Designing a nanobody against a YdcH family protein

The site on this YdcH family protein, from an unclassified Methylobacterium, poses a problem of mixed chemistry. Its helices and loops set acidic and basic side chains beside nonpolar ones, so a binder must cover greasy patches without leaving charged groups buried and unpaired. The structures and binding effects described here are all computed, and experiments might show otherwise.

The target sequence is MSHVPHELANEFPDQGGRIQALRQADGRFAALVERYHTINRAVHRMEARIEPVSDETERAARLERLRLKDEIARWLDAAPRGRQGAELAGH

The starting nanobody is QVQLQESGGGLVQAGGSLRLSCAASGSSIENAYVGWYRQAPGKQREFVAISAPLFTDYAGSVKGRFTISRDNAKNTVYLQMNSLEPEDTAVYYCNVALGSDDYWGQGTQVTVSA

Residues are numbered sequentially along each chain, without an antibody numbering scheme. Each mutant is built on the reference, the best design so far, and mutations always refer to the nanobody.

We begin in CDR3 with G99A, at a glycine whose backbone hydrogen-bonds to the target's T38. Predicted affinity decreases sharply, and no reliable binding pose emerges. Glycine probably allows a close approach or a backbone shape that even a methyl group disturbs.

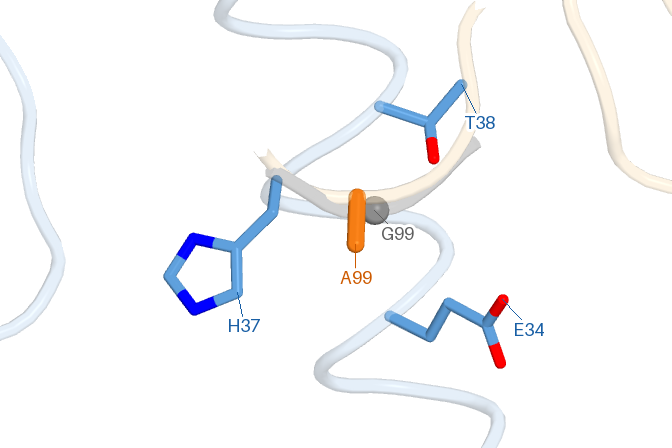
G99A near target E34, H37 and T38, with the old side chain gray, the new one orange and target residues blue. In every panel, a dashed line is a polar contact in that particular model; the text counts only contacts that most of the models share.

The next mutant combines N31A, Y33L and G99P. In CDR1, N31 rests on target R35 and Y33 on target T38, I39 and A42, while G99 bonds to T38. The predicted effect is strongly negative, with no dependable pose. Proline restricts the backbone and lacks an amide hydrogen, but the smaller CDR1 side chains may also contribute.

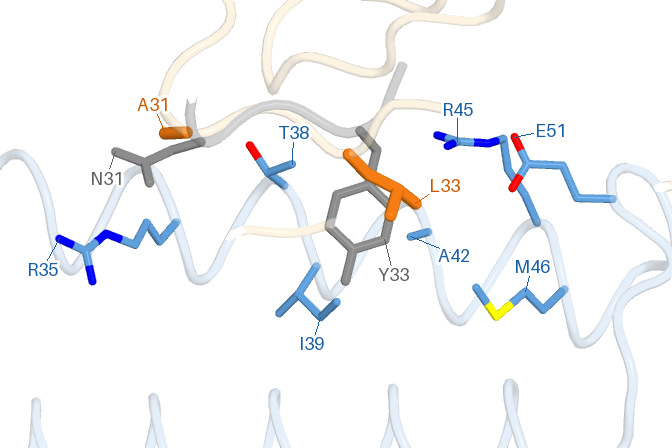
Y33L and N31A with target R35, T38, I39, A42 and nearby residues.

In CDR2, I50F, T56R and D57S come together. I50 grazes target E51 and V53, and T56 grazes target T57. D57 packs against target V53 and T57 and hydrogen-bonds to T57 and to both the backbone and side chain of S54. Predicted binding is greatly reduced, and the pose is uncertain. Serine may be unable to reproduce the carboxylate's network, though the added bulk could matter too.

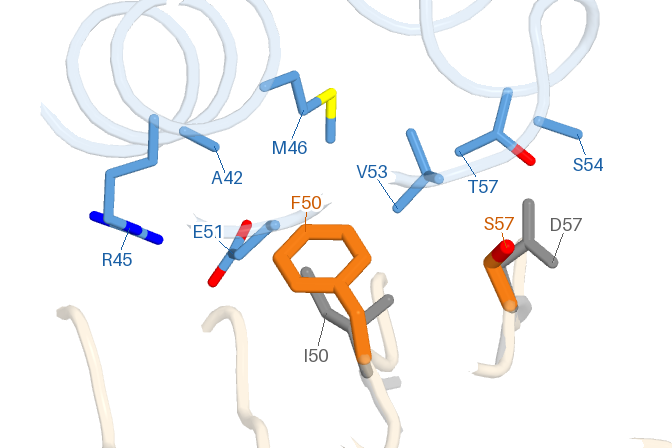
D57S and I50F, laid onto the earlier design's pose, near target M46, V53, S54 and T57.

N31Y, L98K and S100Y replace residues that lie against target R35, against target E34 and lightly against target H37 and R41, respectively. Predicted affinity increases, and this mutant becomes the reference. Y31 and K98 keep the old partners. Y100 packs on target E7, H37 and R41, hydrogen-bonding to E7 and H37, and the backbones of G99 and Y100 bond to R41. Fuller coverage and a positive charge near E34 are plausible benefits, but their shares are unknown.

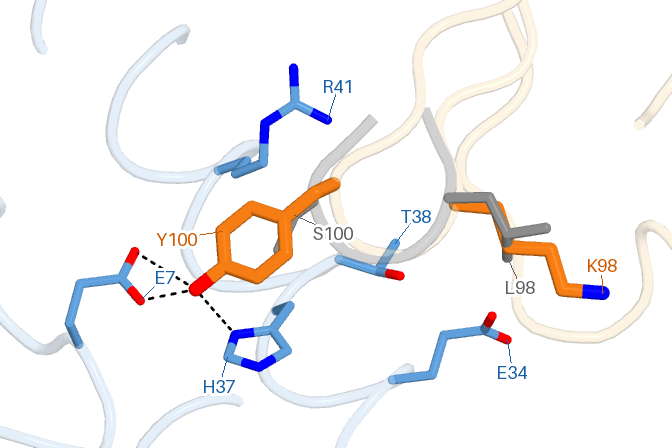
S100Y and L98K with target E7, E34, H37, T38 and R41.

Y31D, A52G and D57G alter the contact with target R35, a residue with no steady partner, and the network around target S54 and T57. The predicted effect is negative. D31 still meets R35, but G57 only brushes target V53 and T57, and some Y33 and Y100 contacts disappear. The lost aspartate hydrogen bonds are a likely cause, though not an isolated one.

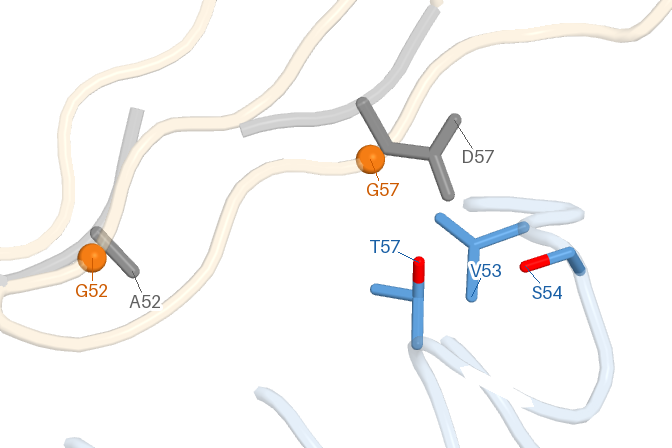
D57G and A52G with target V53, S54 and T57.

Y33S, D57N and Y100M change the ring over target T38, I39 and A42, the aspartate at target S54 and T57, and the ring beside target E7, H37 and R41. Predicted affinity falls steeply, leaving no trustworthy pose. Asparagine has aspartate's shape without its charge, and serine covers little surface, so several losses may be adding up.

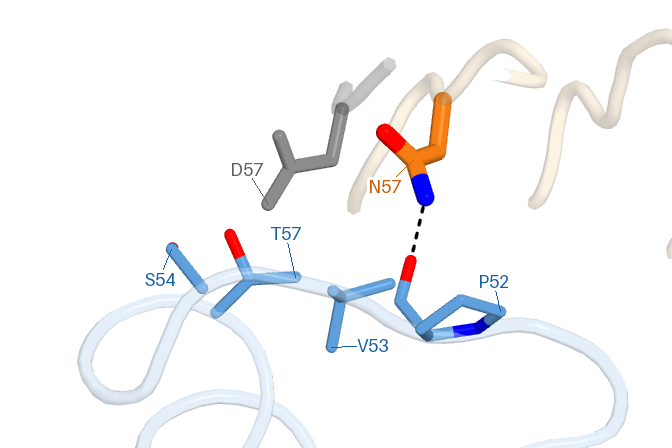
D57N with target P52, V53, S54 and T57.

Y31F removes only the hydroxyl from the ring lying on target R35. Predicted binding is essentially unchanged, and the reference stays. F31 keeps that contact, while Y100 loses its packing on target E7. The hydroxyl at position 31 appears dispensable.

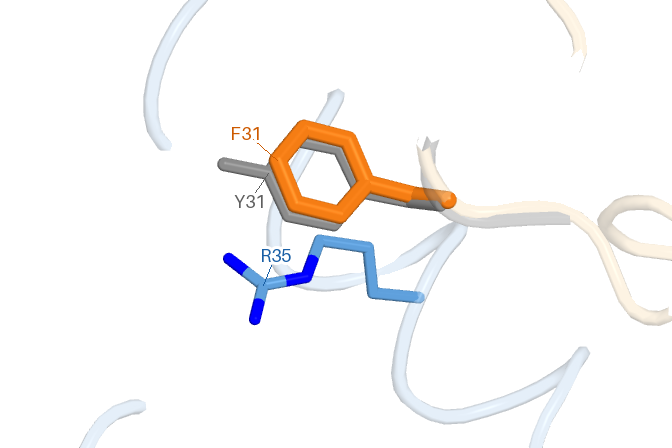
Y31F with target R35.

Y33L is now paired with G99Q. Y33 covers target T38, I39 and A42, and the G99 backbone bonds to target T38 and R41. Predicted binding is reduced. L33 retains only A42, and Q99 reaches target H37 but loses the T38 bond. K98 leaves target E34 and Y100 leaves H37, suggesting a displaced CDR3 that new contacts elsewhere do not make up for.

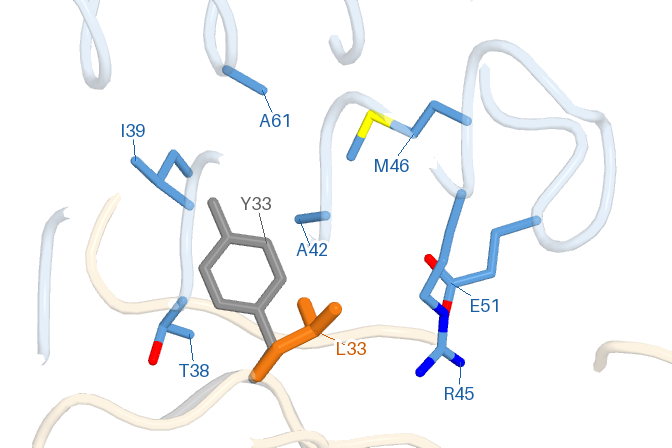
Y33L with target T38, I39, A42 and nearby residues.

K98D and G99N change the lysine against target E34 and the glycine bonded to target T38 and R41. The predicted effect is severely negative, and no convincing pose is found. An aspartate could repel E34, compounding any strain from replacing the glycine.

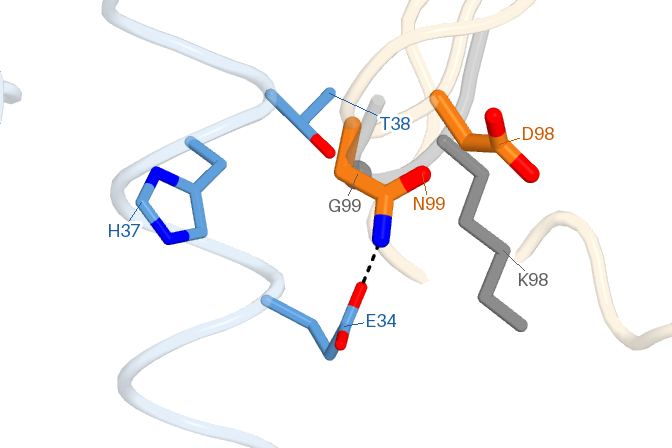
G99N and K98D with target E34, H37 and T38.

Y100F takes away the hydroxyl of a tyrosine that packs on target E7, H37 and R41 and hydrogen-bonds to them. Predicted affinity holds about level. F100 packs on H37 and R41 without those bonds, which suggests that they add little, perhaps because water serves equally well.

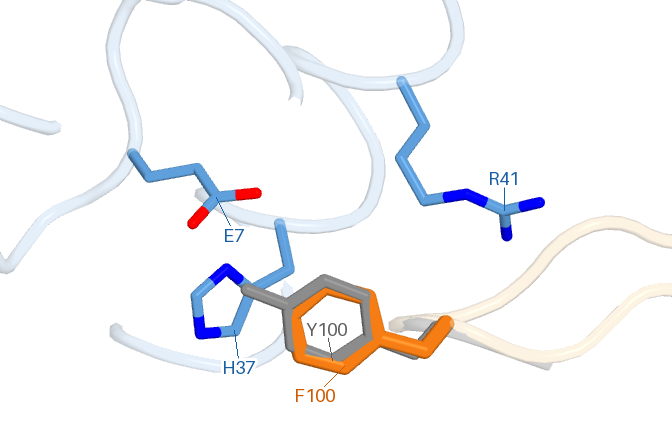
Y100F with target E7, H37 and R41.

I50F and G99N are then tested together, at the light contact with target E51 and V53 and the backbone bonds to target T38 and R41. Predicted affinity decreases. F50 gains target M46, V53 and T57, but the binder's F55 loses M46 and its L54 loses target E64. N99 meets target E34 and H37 and keeps the T38 bond, but not the one to R41. The new side chains may be displacing useful contacts.

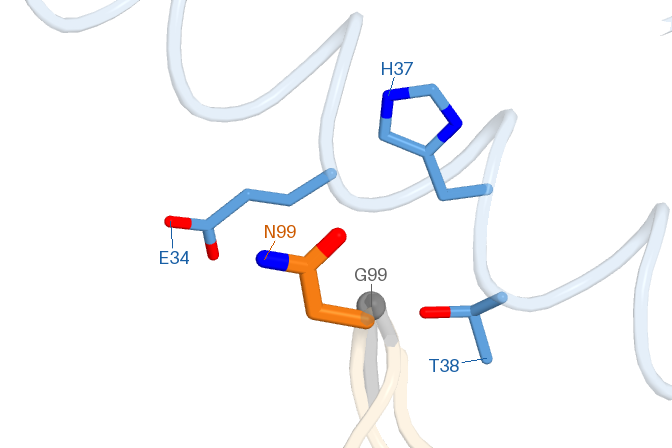
G99N with target E34, H37 and T38.

Y100T puts a small branched residue in place of the ring against target E7, H37 and R41. There is no appreciable change in predicted binding. T100 still packs on H37 and R41 and keeps the backbone bond to R41, so an aromatic ring seems unnecessary here.

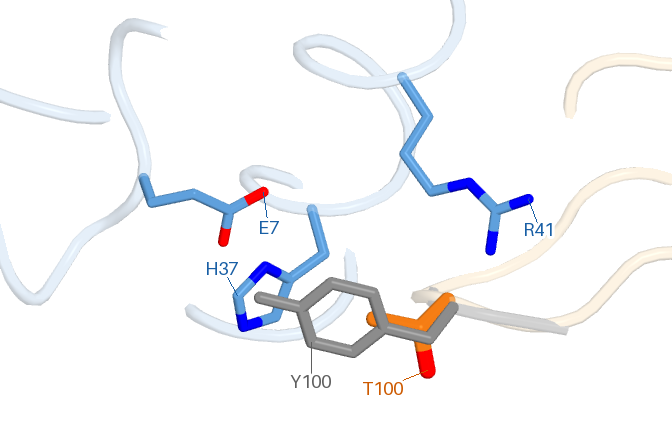
Y100T with target E7, H37 and R41.

P53Y and Y58S change CDR2 residues that have no steady contact with the target. Predicted binding is improved, and both mutations enter the reference. Y53 hydrogen-bonds to target R35 and E64 and packs on E64, while S58 finds no partner. The binder's Y33 trades packing on target I39 for a bond to target E51, and Y100 loses its backbone bond to target R41. A hydroxyl that can both donate and accept suits an arginine and glutamate pair, making Y53 the likelier contributor, although it is not tested alone.

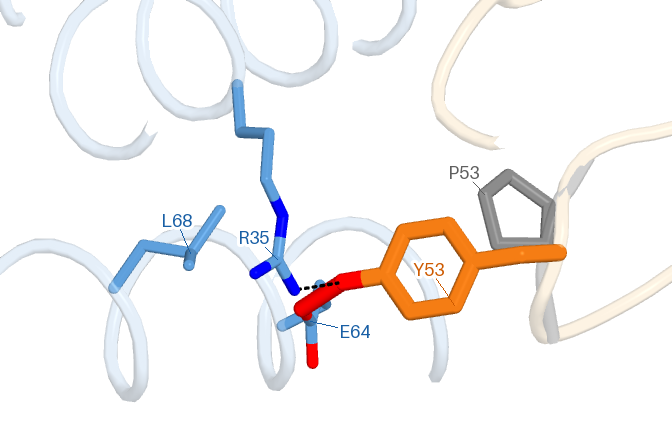
P53Y with target R35, E64 and L68.

Y31W enlarges the ring resting on target R35. The predicted effect is neutral, so tyrosine stays. W31 makes the same contact, and Y100 regains its backbone bond to target R41. A smaller ring apparently covers the arginine well enough.

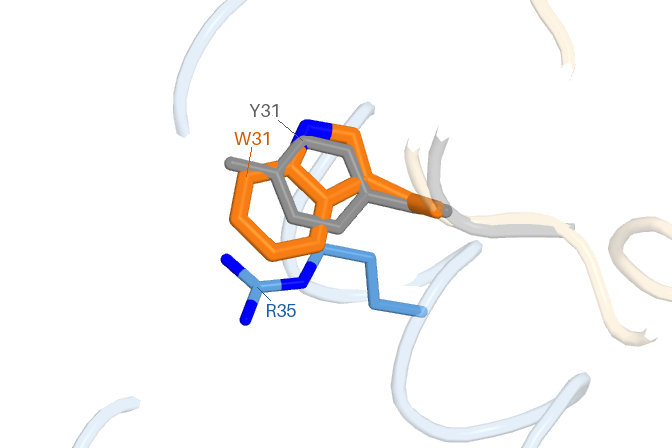
Y31W with target R35.

Y100W enlarges the ring at target E7, H37 and R41. Predicted affinity is about the same. W100 keeps H37 but otherwise packs on target R23, V33 and E34, so this position seems to have room for alternative arrangements of similar value.

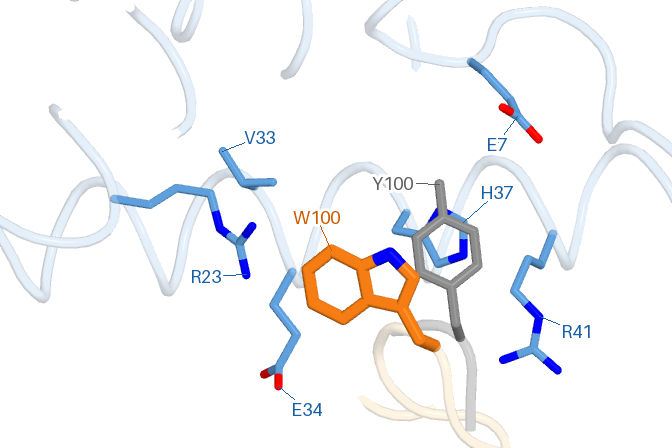
Y100W with target E7, R23, V33, E34, H37 and R41.

Y31L, Y53F and Y100Q replace the tyrosines on target R35, between target R35 and E64, and beside target E7, H37 and R41. The predicted effect is negative. L31 hardly reaches R35, F53 has no steady contact, and Q100 keeps only H37. This fits a role for the Y53 hydroxyl, but the weaker packing at the other positions could also explain it.

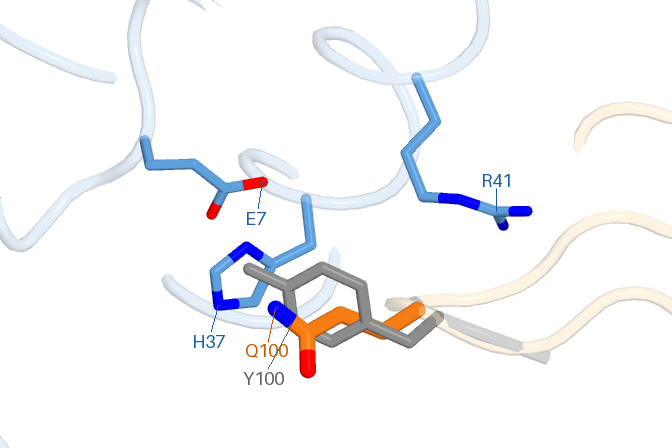
Y100Q with target E7, H37 and R41.

D57T and G99N alter the network at target S54 and T57 and the backbone bond to target T38. Predicted binding is drastically reduced, with no credible pose. Threonine lacks the carboxylate and asparagine lacks glycine's flexibility, so both contact regions may suffer.

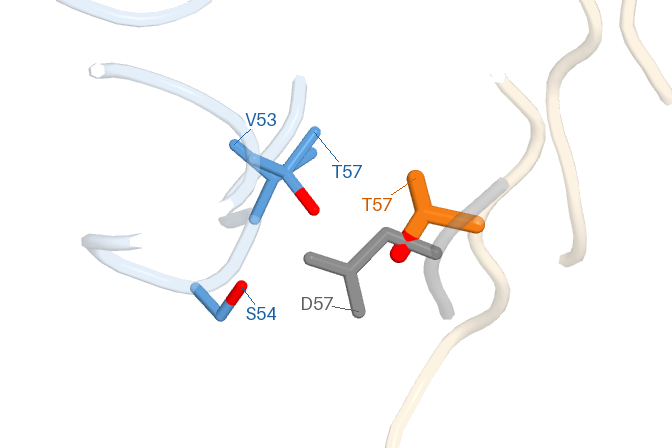
D57T with target V53, S54 and T57.

N95T changes a residue at the base of CDR3 that has no steady target contact. Predicted affinity increases, and the mutation is kept. T95 has no steady partner either, so contacts do not explain the gain. Threonine's preference for beta strands might help support the loop.

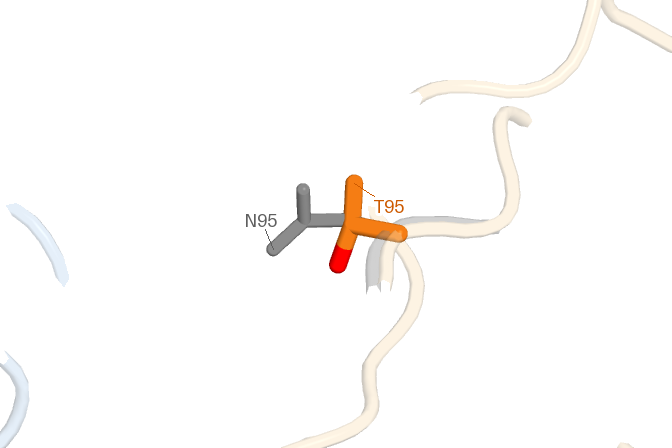
N95T, with no target residue close enough to be drawn.

This mutant is the best design overall, carrying N31Y, P53Y, Y58S, N95T, L98K and S100Y. Its modelled interface is confident, and its predicted binding is far better than that of the starting nanobody.

Its sequence is QVQLQESGGGLVQAGGSLRLSCAASGSSIEYAYVGWYRQAPGKQREFVAISAYLFTDSAGSVKGRFTISRDNAKNTVYLQMNSLEPEDTAVYYCTVAKGYDDYWGQGTQVTVSA

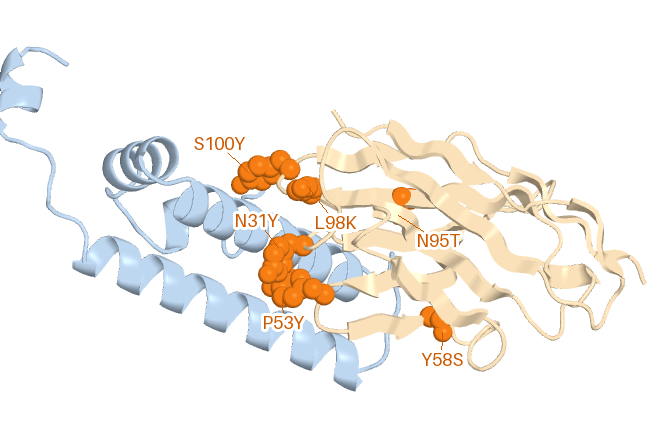
The final complex, with the target pale blue, the binder pale orange and side chains that differ from the start as orange spheres.

Against this target, the predictions favor glycine at binder position 99, with its backbone close to target T38 and R41, and aspartate at 57, bonded to target S54 and T57. Every mutant that replaces either fares worse, although only G99A is tested alone. They also favor tyrosine at 33, an aromatic ring at 31 against target R35, tyrosine at 53 between target R35 and E64, and lysine at 98 beside target E34, with much of that evidence coming from combined mutations. Threonine is preferred to asparagine at 95, while position 100 accepts tyrosine, phenylalanine, tryptophan or threonine.

The rest of the modelled interface comes mainly from binder residues that are never varied: Y37 and F47 around target E51 to V53, L54 on target E64, F55 on the nonpolar patch around target M46, and D102 in a salt bridge with target R41. The predictions argue against any side chain at 99 and against losing the carboxylate at 57, and, more tentatively, against a smaller residue at 33, a bulky ring at 50 or an acid at 98.